# Tuning a helical minibinder against the protease Prp

The target was the ribosomal-processing cysteine protease Prp from Lentilactobacillus parabuchneri.

Target sequence: MIQIQVNRTRKTTTIRLWGHSGLASYGHDIVCSAISIMMAQLRDYLSCAEAKDDGSEVSIVAKNLDTGDERLIEAFIGTALQVEAQYPKNVKVVIVHDG

Starting binder: GSSGSEGITEQYREALSLIYDQIEELEKKLKELEDDDDDDDAEEIEQIKKQIELLKNLAKNLEYQWEEIEEIRAERERKEG

A model of the two together, with the target as the first chain:
Amino acid sequence: MIQIQVNRTRKTTTIRLWGHSGLASYGHDIVCSAISIMMAQLRDYLSCAEAKDDGSEVSIVAKNLDTGDERLIEAFIGTALQVEAQYPKNVKVVIVHDG
Amino acid sequence: GSSGSEGITEQYREALSLIYDQIEELEKKLKELEDDDDDDDAEEIEQIKKQIELLKNLAKNLEYQWEEIEEIRAERERKEG
């Protein structure tokens, strides 16, 4: 199961992705590719983002969000929720507001 | 010059191309099954229709996110001149 967690604080949004290497089914290779592009788009187009990959988890930490960054993050969240709805056995999305 | 954004645009186009190629293959198979006039194929036809719908929705979701990116990129370029 691919897991996506979005943590929203006053100044920082953190997006974490893990579990993509644990998928056993062929049919979700396209789903893995779609989620990889969604993450890469955020990493490359957020104005102030730091990305990490520790081998089991990919994370993006975005700070100093402007209006454009907020739209990118909302587009990512909306897209991720739709993918979860379409592939509920393979994708889980959790959104956490802290503060 | 910036060259970093060109790589991700290509990855996006490749991901969409894979989705549309899969849809096309399934639509061809669906037409063959419907033209065969074999009532025993009804469950396979339904499963293929469901897979086509899922793939079409996945493509729409990726296009939505990309459209937001293009809008924001254009706005930022206007500000920079």

All structures, and the effect of every change on binding, were inferred from computer predictions rather than measured.

## L58N and L62V

On the binder's second helix, L58 rested on target A34, and L62 on A34 and M38. Changing them to asparagine and valine was expected to weaken binding greatly. The variant could not be placed reliably, perhaps because a polar amide and a shorter side chain left this nonpolar patch poorly covered.

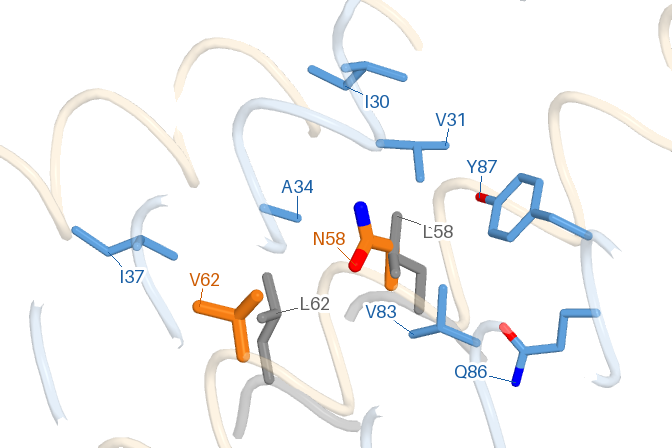
L58N and L62V near target A34 and I37, with old side chains gray, new ones orange and target residues blue. Only one of the repeated predictions is pictured each time, with dashes for its possible hydrogen bonds; some don't hold up in repeat predictions, and the text doesn't count them.

## N61D and R76G

Further along that helix, binder N61 touched target Q82, while R76 hydrogen-bonded to the backbone of target Y45 and formed salt bridges with D66 and D69. The takeaway was that predicted binding deteriorated sharply. No trustworthy pose emerged. Glycine could replace none of the arginine's interactions and tends to destabilize helices, though the new charge at 61 may also have hurt.

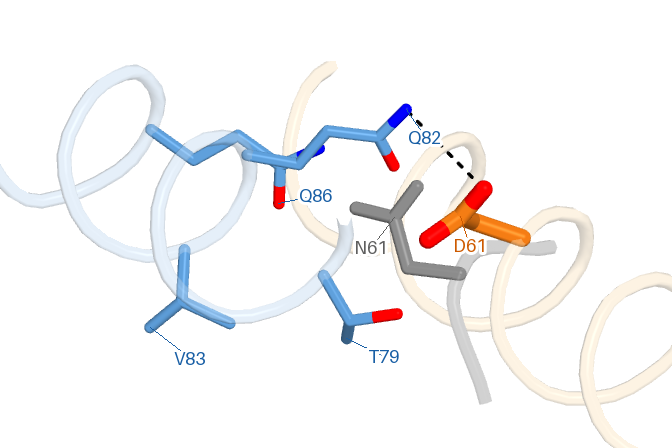
N61D beside target T79, Q82 and Q86.

## E68D and R76A

Binder E68 paired with target R71 and lay against A75, while R76 held the acidic target residues D66 and D69. This variant tended toward much worse predicted binding, with no dependable placement. Alanine suits a helix, so losing the arginine's contacts seemed a likelier shared explanation than glycine's flexibility, although the shorter aspartate at 68 could have contributed.

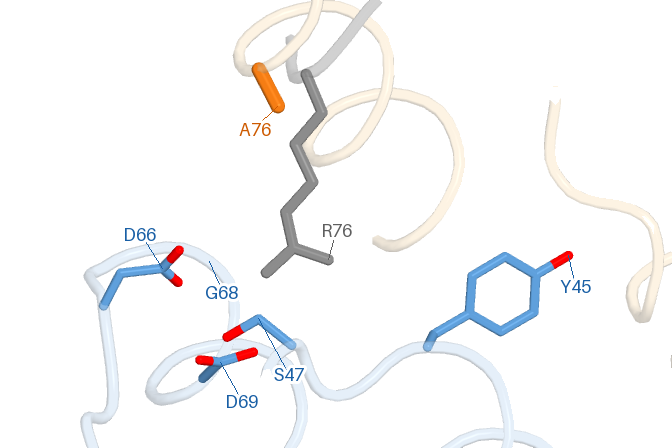
R76A near target Y45, D66 and D69.

## I8T and N61L

On the first helix, binder I8 sat against target A40, Q41 and Y45; across on the second, N61 touched Q82. These changes made predicted binding stronger, and the variant became the current lead.

T8 kept A40 and Q41 and added a hydrogen bond to target D44, suggesting that a small hydroxyl suited this partly polar site. L61 still touched Q82, and binder N57 gained a hydrogen bond to target Q86. Binder Y64 lost target A75, and R73 its hydrogen bond to Y45. Neither change could be credited alone.

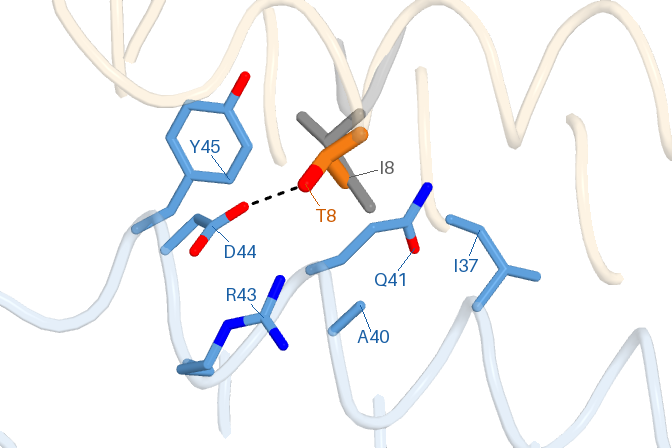
I8T among target A40, Q41, D44 and Y45.

## L58A and R73A

In the current lead, binder L58 covered target I30 and A34, and R73 leaned on target Y45. With alanine at both, the design was likely a far poorer binder, and its position on the target was uncertain. Stripping nonpolar bulk from 58 was a plausible cause, but this pair could not separate it from the loss at 73.

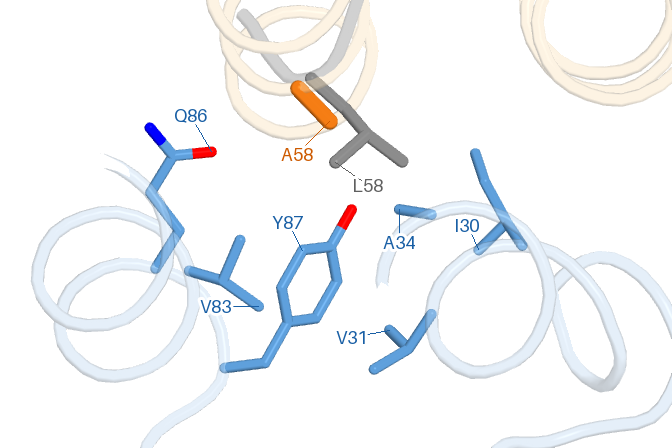
L58A facing target I30, V31 and A34.

## L62F and Q65G

Binder L62 nestled against target A34, I37 and M38. Q65 lay on target M38 and hydrogen-bonded to its backbone and to Q41. The changes were expected to weaken binding severely, and no convincing complex formed in the model. Phenylalanine may have crowded the leucine's site, while glycine removed a contacting side chain and probably loosened the helix.

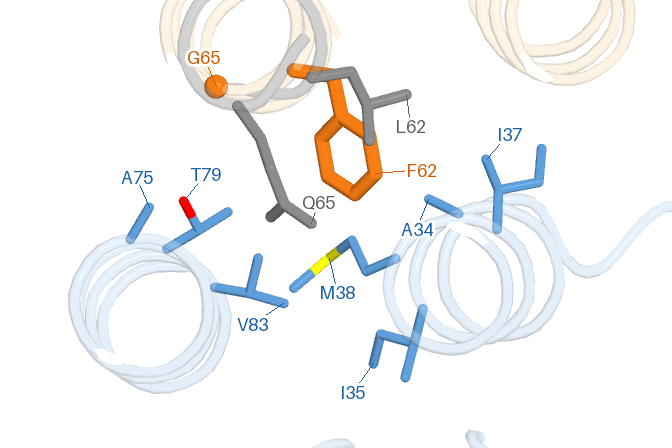
L62F and Q65G near target A34, I37 and M38.

## Q22I and L62I

Binder Q22, on the first helix, touched target Y26 and I30, while L62 spanned A34, I37 and M38. With isoleucine at both, predicted binding deteriorated.

I22 kept the same partners, but I62 reached only A34. The salt bridges from binder E68 and E71 to target R71 also disappeared, despite new contacts near target I30. Branching close to the backbone may have fitted position 62 less well than leucine's shape did.

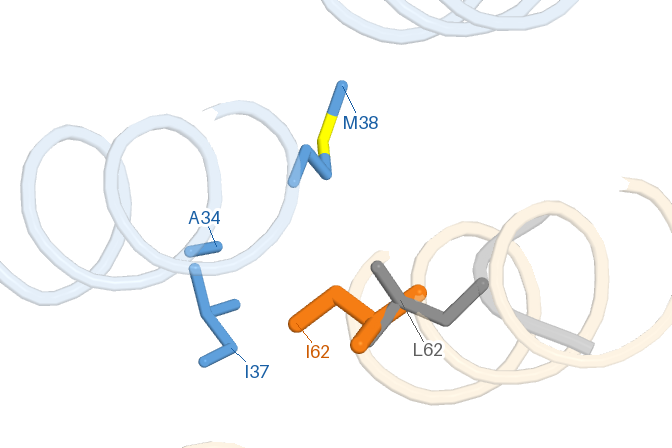
L62I against target A34, I37 and M38.

## L26V and L54N

Binder L26 had no lasting contact with the target, whereas L54, on the second helix, lay against target Q86 and Y87. The pair tended to leave predicted binding alone, and was not kept.

V26 stayed out of contact and N54 retained only Y87. Binder N57 lost its hydrogen bond to target Q86, while L61 picked up T79. Position 54 apparently tolerated a polar residue.

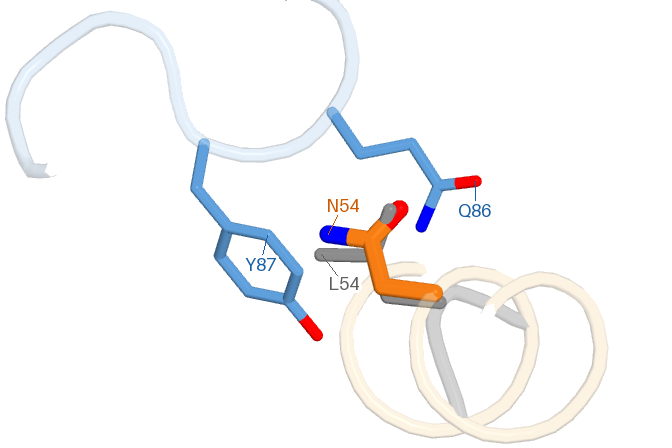
L54N beside target Q86 and Y87.

## L26K, Q65E and I69R

Binder L26 was off the interface, Q65 engaged target M38 and Q41, and I69 sat among target Q41, Y45 and L72. These changes made predicted binding far weaker, leaving no reliable pose. Charges at 65 and 69 would have faced largely nonpolar surface, where shedding their water is costly.

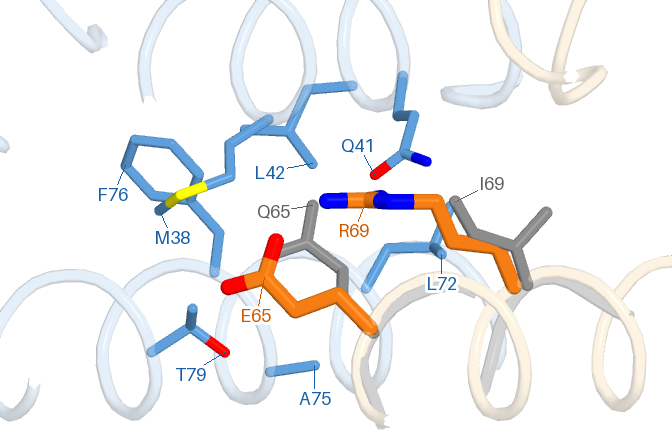
Q65E and I69R near target M38, Q41 and L72, with the variant laid onto the earlier design's pose.

## L58M, L61Y and Q65E

Binder L58 touched target I30 and A34, L61 touched Q82, and Q65 hydrogen-bonded to Q41 and the M38 backbone. The variant was likely a poorer binder than the current lead.

M58 left A34 and lay against target I30, V31 and Y87. Y61 hydrogen-bonded to target Q86, but binder N57 no longer did. E65 only grazed its surroundings, perhaps because a carboxylate cannot donate a hydrogen bond as glutamine's amide can.

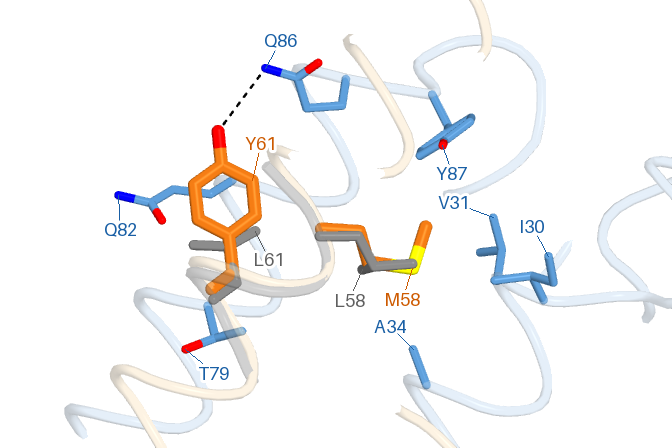
L58M and L61Y near target I30, A34, Q82 and Q86.

## E25Q, L61A and R73Y

Binder E25 made no consistent target contact, L61 rested on target Q82, and R73 on Y45. The changes were expected to leave binding about as it was, and the current lead stayed.

Q25 remained uninvolved, A61 merely brushed target T79 and Q82, and Y73 kept Y45. New contacts from binder Y64, Q65 and W66 may have offset the smaller side chain at 61.

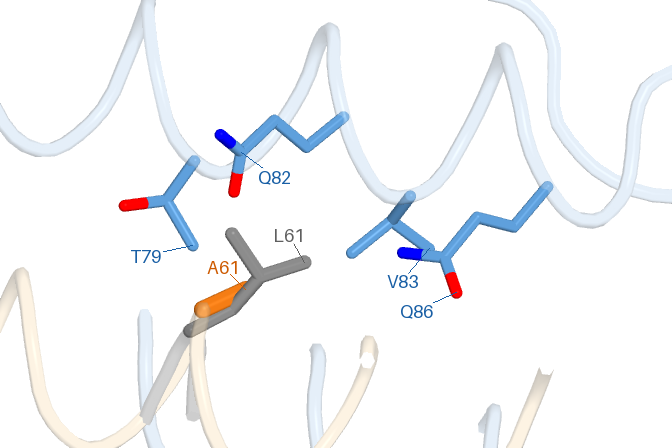
L61A facing target T79 and Q82.

## Q65M and I69V

Binder Q65 made its hydrogen bonds to target M38 and Q41, and I69 touched target Q41, Y45 and L72. Here the takeaway was that predicted binding improved, and the variant became the current lead.

M65 gave up those bonds and settled against target A75, F76 and T79. V69 kept Q41 and Y45, and binder Y64 regained A75, though binder E75 lost a salt bridge to target R71. A flexible, uncharged methionine plausibly suited this mostly nonpolar patch, but its effect was not separated from the valine's.

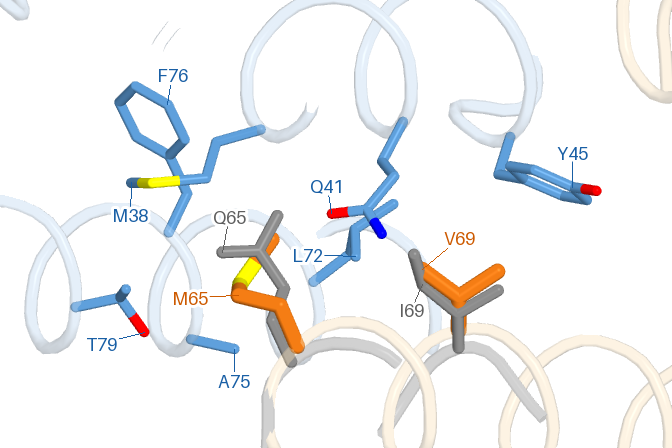
Q65M and I69V among target Q41, Y45, A75, F76 and T79.

## S5I and W66T

Binder S5, in the N-terminal loop, touched target Y45, and W66, on the second helix, lay on target Q41. This pair tended to worsen predicted binding.

I5 still touched Y45 and T66 hydrogen-bonded to Q41. Binder M65 gained target M38, but L62 lost it, and T8 lost A40. Removing the large tryptophan may have disturbed nearby packing, though either change could have been responsible.

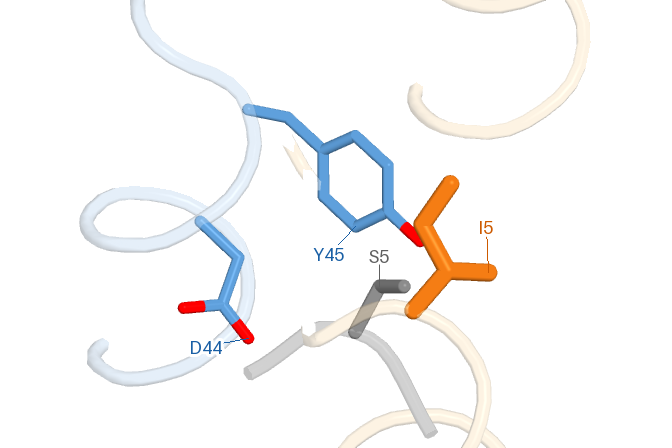
S5I beside target D44 and Y45.

## L55F and L58V

Binder L55 touched target I30, and L58, a helical turn away, touched A34. These changes made predicted binding much weaker.

F55 kept I30, but V58 scarcely reached I30 or A34, and binder Y12 lost target I37. Valine was probably too short, and the bulkier phenylalanine may have added strain. Every replacement of L58 so far had come in a poorer variant, which suggested a need for leucine's particular shape.

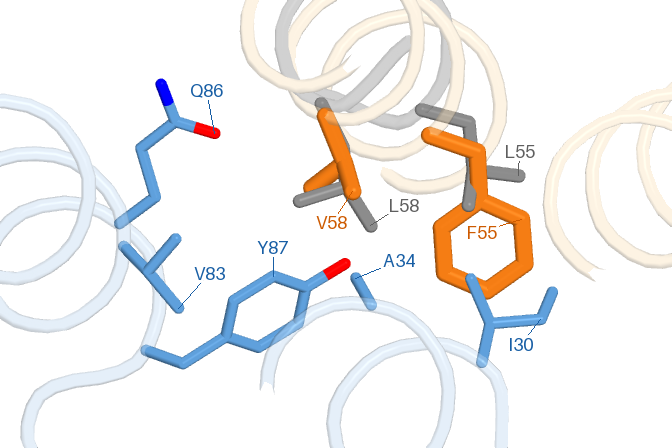
L55F and L58V near target I30, A34 and Y87.

## L18Q, L54K and I72V

Binder L18, on the first helix, only skimmed target I30 and S33. L54 touched target Q86, and I72 lay on target G68, R71 and L72. The result was likely a better binder, and it became the current lead.

Q18 remained marginal and V72 kept the same partners. K54 lay along target Q86 and Y87, with hydrogen bonding to Q86 that involved both backbones. Lysine may have suited this spot by offering a long nonpolar stem with a polar tip, though the gain belonged to the changes together. Binder E71 lost its salt bridge to target R71.

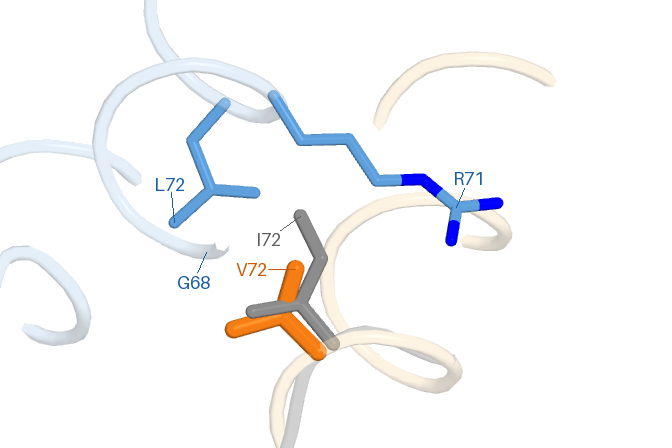
I72V against target G68, R71 and L72.

## A15V and E70Q

Binder A15, on the first helix, just brushed target I37, and E70, on the second, had no persistent partner. The changes were expected to improve binding, and this variant became the current lead.

V15 now rested on target S33, while binder L55 lost target I30. The larger valine may have filled a small gap. Q70 made no steady contact, so contacts could not show whether removing its charge helped.

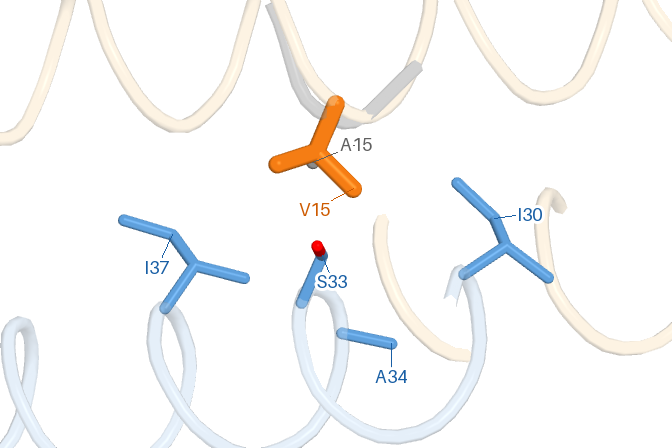
A15V near target S33, A34 and I37.

## G4N and Q51N

Binder G4, in the N-terminal loop, lay just within reach of target D44, and Q51, on the second helix, had no regular contact. Predicted binding held steady, and the changes were not kept. Neither asparagine added a contact, consistent with both positions being peripheral.

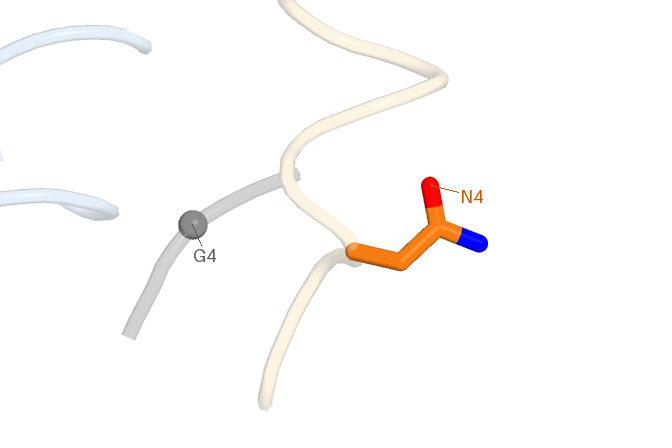
G4N, with the old binder laid onto the new pose and no target residue near enough to draw.

## G4N and R73A

Binder G4 grazed target D44, and R73 leaned on target Y45. This pair tended to leave predicted binding unchanged, so the current lead stayed.

N4 was still marginal, and even A73 touched Y45. Arginine therefore seemed dispensable here, which pointed to L58A as the damaging change in the earlier alanine pair, albeit in a different background.

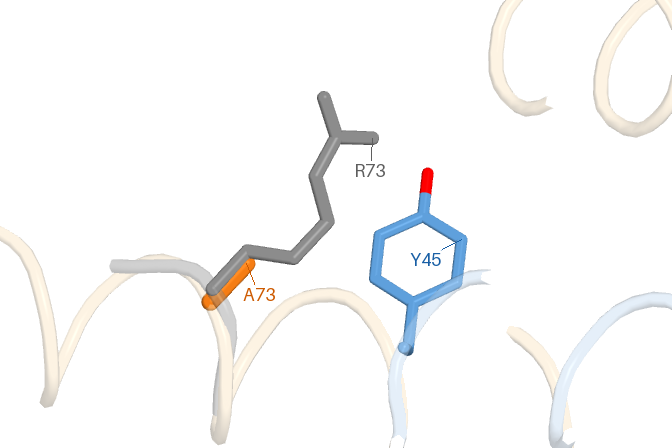
R73A beside target Y45.

## S2N and G4N

In the same loop, binder S2 had no settled contact and G4 hardly met target D44. Asparagine at both made predicted binding essentially no different, and neither was kept. Their contacts were unchanged, suggesting that the tip of this probably flexible segment contributed little.

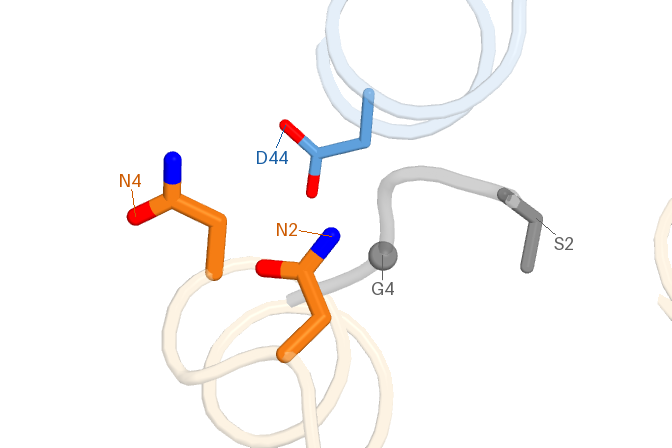
S2N and G4N with target D44, the old binder laid onto the new pose.

## The final design

The best design was the variant that introduced A15V and E70Q, also carrying I8T, L18Q, L54K, N61L, Q65M, I69V and I72V. It was predicted to bind far better than the starting design, with a confidently modelled interface.

Final binder: GSSGSEGTTEQYREVLSQIYDQIEELEKKLKELEDDDDDDDAEEIEQIKKQIEKLKNLAKLLEYMWEEVQEVRAERERKEG

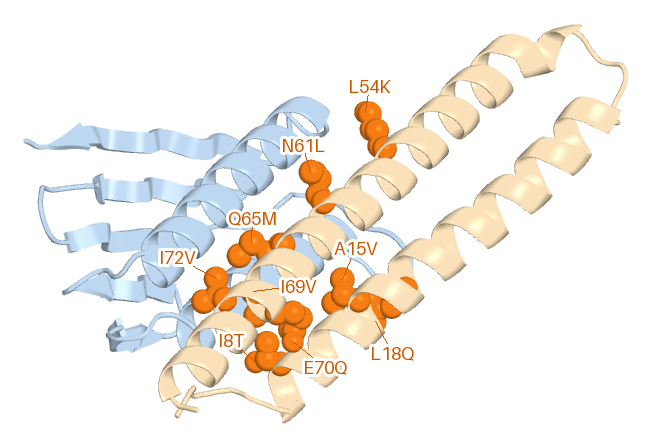
The final complex, with the target pale blue, the binder pale orange and side chains differing from the start as orange spheres.

## What this target wants from a binder

The predictions favored a nonpolar stripe along the binder's second helix: leucine at 58 and 62 over target A34, I37 and M38, methionine at 65 against L42, A75 and F76, and valines at 69 and 72 around L72. Charge pairs flanked it, with binder R76 meeting target D66 and D69, and binder E68 and E71 meeting target R71.

On the first helix, the favored design placed threonine at 8 to hydrogen-bond with target R43 and D44, Q11 and Y12 on I37, valine at 15 on S33, and I19 on I30. Binder K54 and N57 engaged target Q86. Positions 2, 4, 51 and 73 appeared tolerant, and 61 accepted leucine or alanine.

The predictions argued against replacing binder L58, L62 or R76, putting charge at 65 or 69, or putting glycine in the contacting helix. Since changes always came in groups, these preferences rest on recurring patterns and are firmest where several variants agreed.